A tyrosine on a helix near the C-terminus of the target, a tetratricopeptide repeat protein from Pseudomonadota, lies between the first and third helices of a 68-residue minibinder. All structures and binding outcomes described here are computed, and none has been measured.

Target sequence: MSPDGALREITLPFGDPAGQAASLLEAALSRTTHPVEVEKLLRHHLLNDPDYLPAYFALYKLLFRQSRLAEAEEIARNAMDRGARLGGFPPDWQHLAPGTADWSVIHSPAHFYLFTLKALSFILLRRKQLDKCREILEKIGELDPHDLVGASVVRAYADGLTAY

Starting binder sequence: MSKKEKRKKKKRIVVSVVKQIIKRVKSIYFSKEVVPDVLSVLFYFLKSVDDDDDDAEDDLAEFIFLFP

Modelled complex:
């Protein structure tokens, strides 16, 4: 077995101390000889277990890193649909309210959905869809008033894009 | 867009993001193990404005995914 134990050891908990989870994922990705092989493994896993949310996270991050923004968006939207299904709430972010779910439960499908919605806002920002990005950020601000998923950083990025 | 305007935009983005990350570390999401790593990354991005490193914007985007 390789020293890193690659994808078998990847844990993608949301709200976990970011250094531990991010370090394990990053080490696994850096130890894989080719990103193409990592992508194939993640996609294959999702065919067999479409509710394994951490694989969606790893996949849309990999696609984003490769600047494959349209594909990253597709995977993020699929991830949100699966998270909403698992959490028992409507998948359309426009219909969500603070009372729809407990968005703050760090290892829950609801929290995963919210984190992925933030990632989607940033993907859309990179795709030059600023108005849609800001609309999503406003919704996240309603659902995540304590900024647990870090939408405020995406908002700061968007604010820096616009000239005074 | 001119080179000067592109550099101004990059500086504006980096400063805006760095300020917000510092604010978050102070109020919501910190541990003693995270603070030094975040400071190192912030210094990297601030330096990239001076070096006119076009890849720094993509690196910032990746960081945002890893450390909300």
């Amino acid at each position: 077995m390789s020293p890193d134990g690659a994808l078998r050891e990847i844990t993608l908990p949301f709200g976990d101390p970011a250094g531990q989870a991010a370090s394990l994922l990053e080490a696994a990705l850096s130890r894989t000889t080719h990103p193409v092989e990592v992508e194939k493994l993640l996609r294959h896993h999702l065919l067999n277990d479409p509710d394994y949310l951490p694989a969606y996270f790893a996949l849309y991050k990999l696609l984003f890193r490769q600047s494959r923004l349209a594909e990253a968006e597709e995977i993020a939207r699929n991830a949100m649909d699966r998270g909403a299904r698992l959490g028992g709430f409507p998948p359309d972010w426009q219909h969500l309210a603070p009372g729809t779910a407990d968005w703050s439960v760090i290892h829950s499908p609801a929290h995963f959905y919210l984190f992925t919605l933030k990632a989607l806002s940033f993907i859309l920002l990179r795709r030059k869809q600023l108005d849609k990005c800001r609309e999503i950020l406003e919704k996240i601000g309603e659902l995540d008033p304590h900024d647990l998923v870090g939408a405020s950083v995406v908002r700061a990025y968007a604010d820096g894009l616009t000239a005074y | 867009m001119s080179k000067k305007e592109k550099r101004k935009k990059k500086k504006r983005i980096v400063v805006s993001v760095v300020k917000q990350i510092i604010k978050r570390v102070k109020s919501i999401y910190f541990s003693k193990e995270v603070v030094p790593d975040v400071l190192s990354v912030l210094f990297y991005f601030l330096k990239s404005v001076d070096d006119d490193d076009d890849d720094a914007e993509d690196d910032l985007a990746e960081f945002i995914f890893l450390f909300p």

That tyrosine is target Y157. Binder helix 1 runs along the target from D147 to A163, while binder helix 3 reaches target K61, F64, R65 and F122. Substitutions always refer to the binder, and each variant is made from the baseline, the best design up to that point.

F65->M gives a better predicted binder and becomes the baseline. This helix 3 position faces a largely nonpolar patch formed by target F64, A119, F122 and I123. Methionine keeps those contacts and exchanges target K61 for Y60, while binder P68 gains target V149. A flexible side chain may fit the patch more comfortably than a rigid ring.

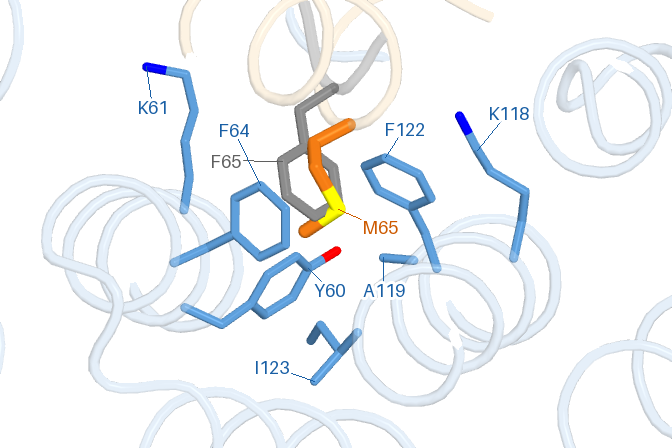
F65->M among target Y60, K61, F64, A119, F122 and I123, with the old side chain gray, the new one orange and target residues blue. Only one of the repeated predictions is pictured each time, with dashes for its possible hydrogen bonds; the text goes by what most predictions agree on, which may be fewer bonds.

R12->M+R24->Y+F63->L is a poorer predicted binder. In helix 1, M12 loses the arginine's hydrogen bonds to the backbone of target G160 and A163. Y24 lies along the target's D147 to G150 loop and bonds to the L148 backbone, but gives up a salt bridge with D147. Position 63 has no steady contact before or after. Losing either arginine could explain the result.

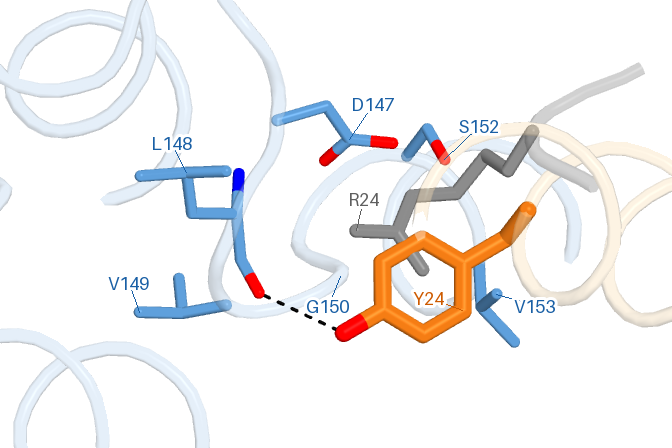
R24->Y beside the target loop from D147 to G150.

D58->I+I64->M+L66->F, all in helix 3, also yields a poorer predicted binder. M64 adds target V154 to its contacts and F66 adds target F57, but I58 cannot keep the salt bridge with target R126, and binder M65 loses target I123. The added nonpolar contact apparently fails to offset these losses.

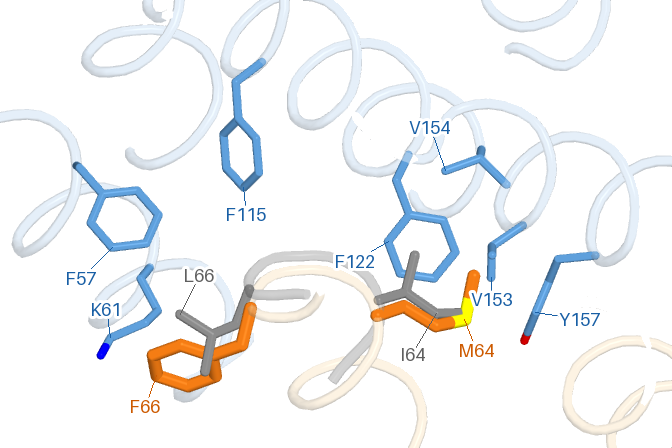
I64->M and L66->F with target F57, K61, F122, V154 and Y157.

With R12->K alone, the design is a poorer predicted binder. Lysine preserves the charge but makes no steady target contact, so the bonds to the G160 and A163 backbone disappear. The position probably depends on arginine's longer reach and its branched set of hydrogen-bond donors.

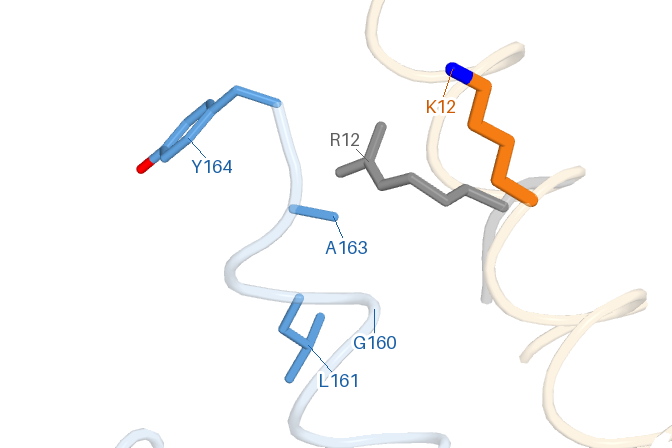
R12->K near target G160, L161 and A163.

S16->V makes a poorer predicted binder. The serine, in helix 1, hydrogen-bonds to the backbone of target A156, whereas valine has no hydroxyl and only grazes that residue. A small polar group seems more useful here than nonpolar bulk.

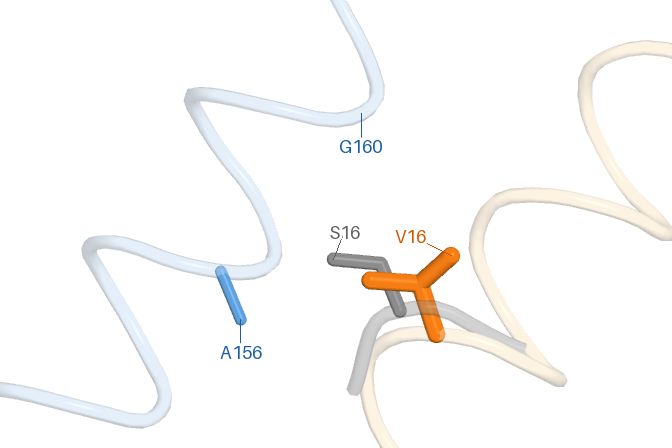
S16->V beside target A156 and G160.

L66->E is a better predicted binder and joins F65->M in the baseline. Leucine merely rests against target K61, while glutamate keeps that contact and adds a salt bridge, the likely source of the gain. Elsewhere, binder V17 meets target A156 and the backbone of binder F67 bonds to target K118.

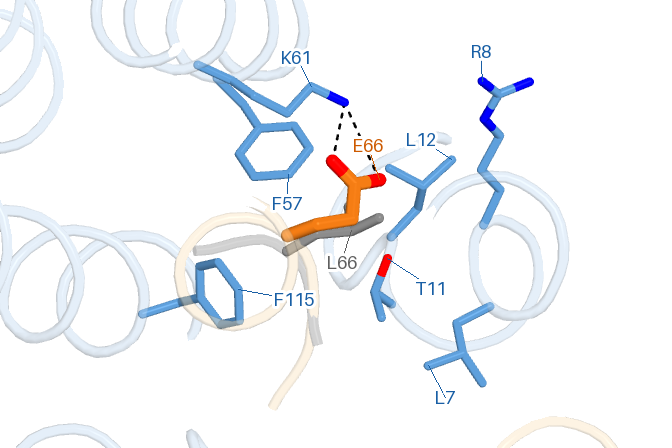
L66->E with target K61, F57 and their neighbors.

V34->P+D58->E+F63->M produces a poorer predicted binder. Position 34, in helix 2, is out of contact in both designs, E58 retains the salt bridge with target R126, and M63 loses the phenylalanine's contact with target L7. These small differences do not clearly explain the outcome, and proline might also disturb helix 2.

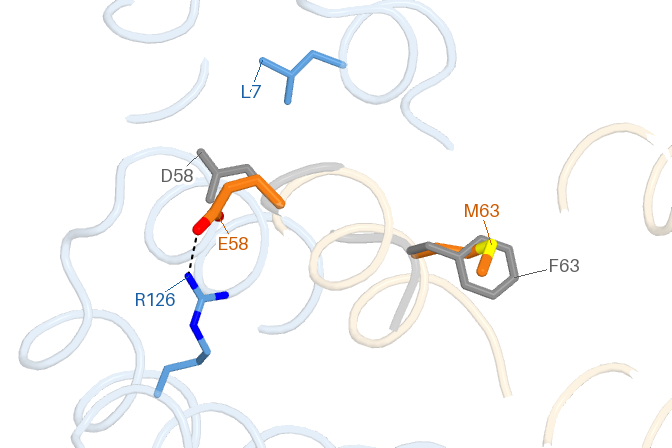
D58->E and F63->M with target R126 and L7.

I13->W+R24->N+E66->Q is a much poorer predicted binder, and it sits differently on the target. W13, in helix 1, still touches target Y157, G160 and L161, and N24 hydrogen-bonds to target D147 and S152. However, the salt bridges to D147 and K61 are gone, as are binder R12's bonds to the target backbone. Added bulk and lost charge pairs may both contribute.

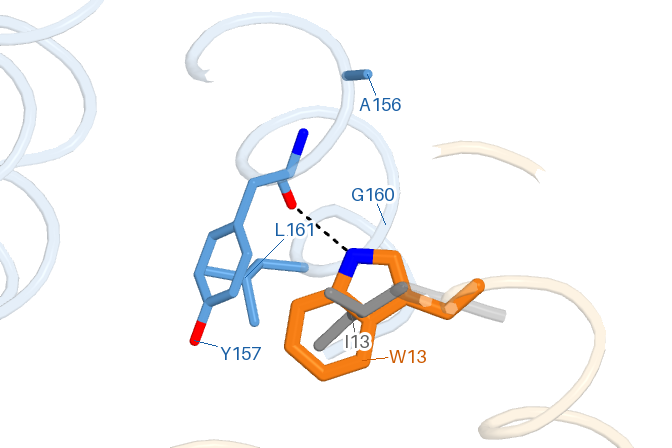
I13->W against target A156, Y157, G160 and L161.

F67->N results in a far poorer predicted binder. The backbone bond from this helix 3 residue to target K118 is lost, and asparagine only brushes target F115 and K118. Because that bond does not use the side chain, the ring may help position the binder's C-terminal end, although the contacts hardly account for so large an effect.

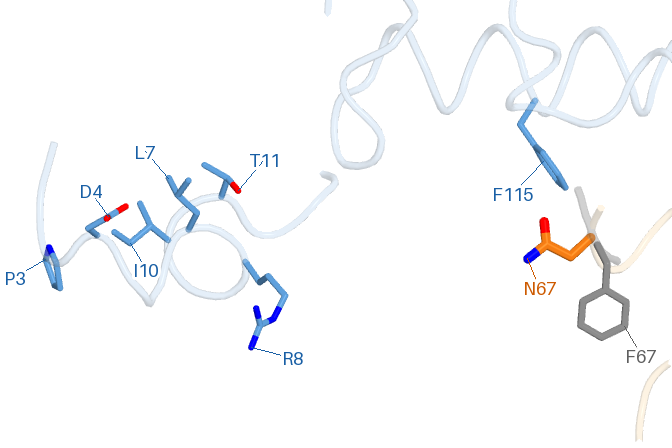
F67->N near target L7, I10, T11 and F115.

R24->Y by itself is a poorer predicted binder. Tyrosine again covers the target's D147 to G150 loop at the cost of the salt bridge. The binder moves, losing the bond from its S16 to target A156 and those from its I64 and F67 to target K118. Broader contact with this loop appears not to replace charge pairing.

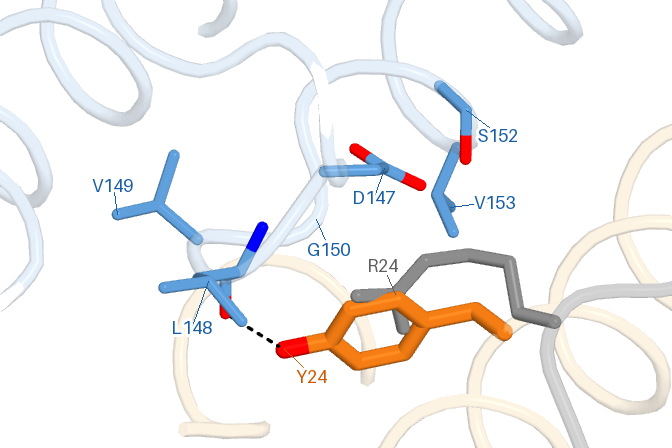
R24->Y with target D147, L148, V149 and G150.

R12->M+F63->L+M65->V is a much poorer predicted binder, and no reliable placement on the target emerges. New contacts therefore cannot be read. The variant removes the arginine that bonds to target G160 and A163, replaces the ring beside target L7 and shortens the side chain facing target F64 and F122, but their shares in the loss are unresolved.

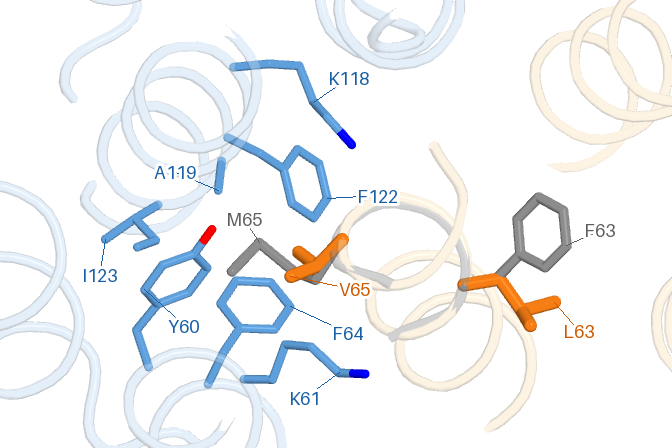
M65->V and F63->L, shown with target Y60, F64, A119, F122 and I123.

S16->T+V41->L+E66->R gives a poorer predicted binder. T16 touches target A156 without the hydrogen bond, despite having a hydroxyl, and L41 in helix 2 loses contact with target P3. R66 leaves target K61, which now shares its charge, for target L7. The two lost polar interactions are plausible causes.

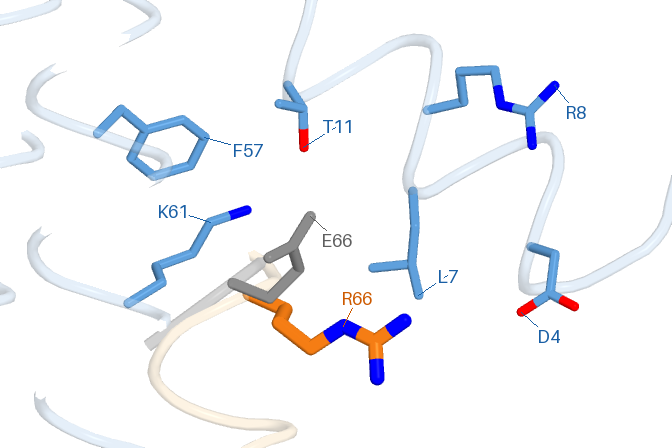
E66->R with target L7, F57 and K61.

I13->E makes a far poorer predicted binder. Isoleucine lies against target Y157, G160 and L161, but glutamate finds no steady partner. The binder repositions, with its K9 and R12 losing their hold and its L39 and F43 meeting target V153 and Y157. The cost of burying a charge on this nonpolar surface probably drives the rearrangement.

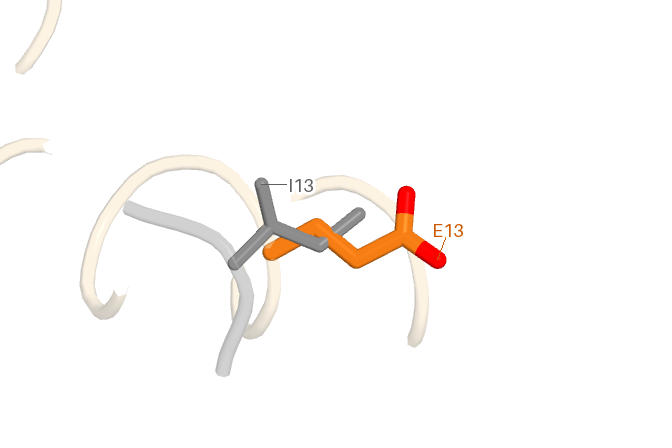
I13->E, with the old binder laid onto the new pose and no target residue near enough to draw.

E57->L+E62->N+P68->F is a better predicted binder, and all three substitutions enter the baseline. In helix 3, L57 gives up a hydrogen bond to target Y157, and N62 stays against target R65 without the salt bridge. At the C-terminus, F68 trades target F115 and V149 for V153, and its backbone bonds to target K118 in place of binder I64 and F67. Binder A61 also gains target R126, and M65 gains target K61. Better seating of this end may outweigh the polar losses, but no single substitution can be credited.

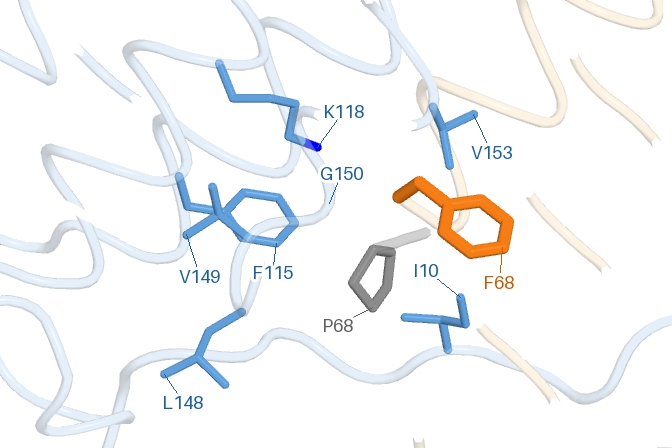
P68->F among target F115, K118, V149 and V153.

Q20->E is neither a better nor a poorer predicted binder, so the baseline stands. Glutamate preserves this helix 1 residue's hydrogen bond to target S152 and its contacts with V153 and A156. Its charge lies close to that of target D147, with no evident net penalty.

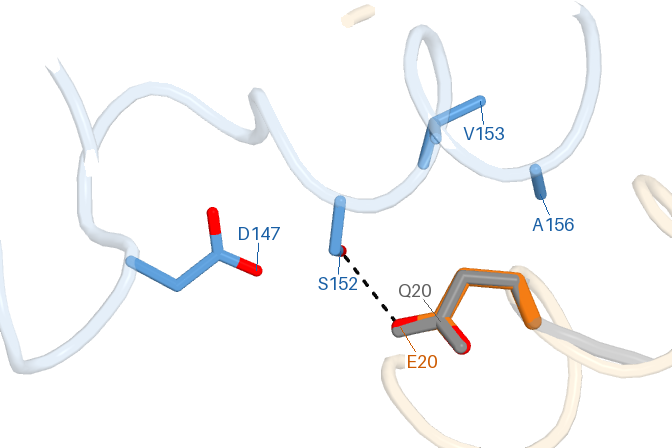
Q20->E with target D147, S152, V153 and A156.

K9->L+F63->N+M65->R is a far poorer predicted binder, for which the bound arrangement is too uncertain to interpret. In the baseline, K9 of helix 1 touches target L161, F63 has no steady contact, and M65 occupies the patch around target F64 and F122. Arginine should suit that nonpolar patch badly, though its effect is not isolated.

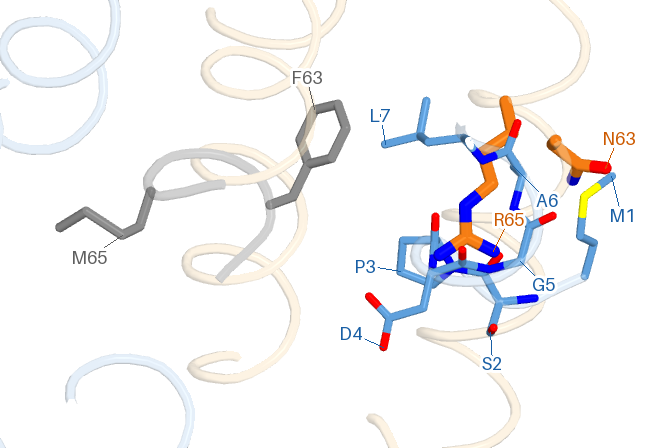
M65->R and F63->N, with the variant laid onto the earlier design's pose and target M1 to L7 drawn.

I22->T leaves predicted binding about the same and is not carried forward. Neither side chain at this helix 1 position makes steady contact with the target, which is consistent with the tolerance.

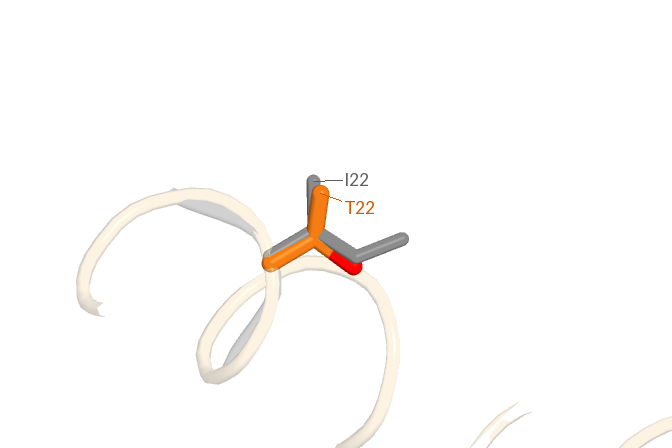
I22->T, with no target residue near enough to draw.

R24->D yields a much poorer predicted binder. Aspartate loses both the salt bridge and the backbone hydrogen bond with target D147, and would be expected to repel it. The binder slides so that its K32 meets target D147 and L148, while its R12 and I13 let go of target G160.

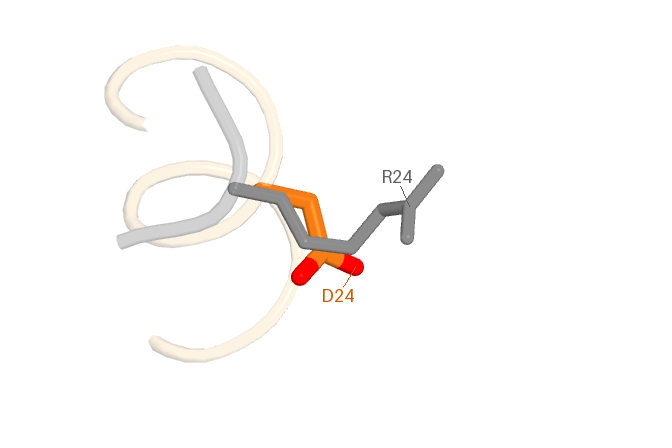
R24->D, with the old binder laid onto the new pose and no target residue near enough to draw.

The best design carries E57->L+E62->N+F65->M+L66->E+P68->F. It is a far better predicted binder than the starting design, and its interface is modelled with confidence.

Final binder sequence: MSKKEKRKKKKRIVVSVVKQIIKRVKSIYFSKEVVPDVLSVLFYFLKSVDDDDDDALDDLANFIMEFF

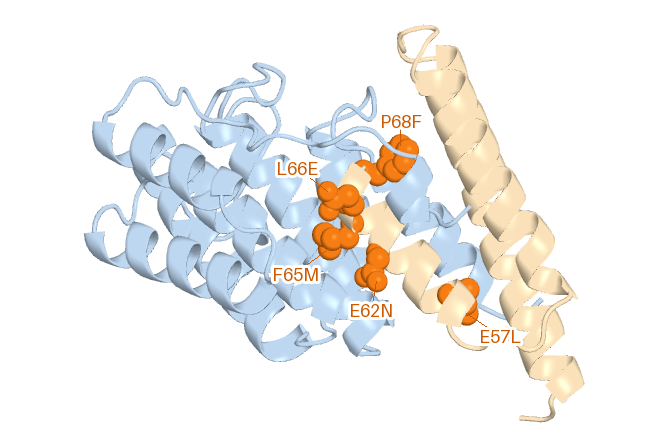
The final complex, with the target pale blue, the binder pale orange and side chains that differ from the start as orange spheres.

For this target, the predictions favor a nonpolar center bordered by specific polar contacts. On binder helix 1, they favor isoleucine at 13 against target Y157 and L161, arginine at 12 and serine at 16 for bonds to the target backbone, and arginine at 24 opposite target D147. Binder position 20 accepts glutamine or glutamate. On helix 3, they favor methionine at 65 in the patch around target F64 and F122, glutamate at 66 opposite target K61, and phenylalanine at 67. The best design also keeps binder I64 against target Y157 and D58 paired with target R126, and it gains F68 beside target V153, though none of these is tested alone.

The predictions argue against a negative charge at binder position 13 or 24, lysine at 12, valine at 16 and asparagine at 67. They also discourage trading the salt bridge with target D147 for wider aromatic contact.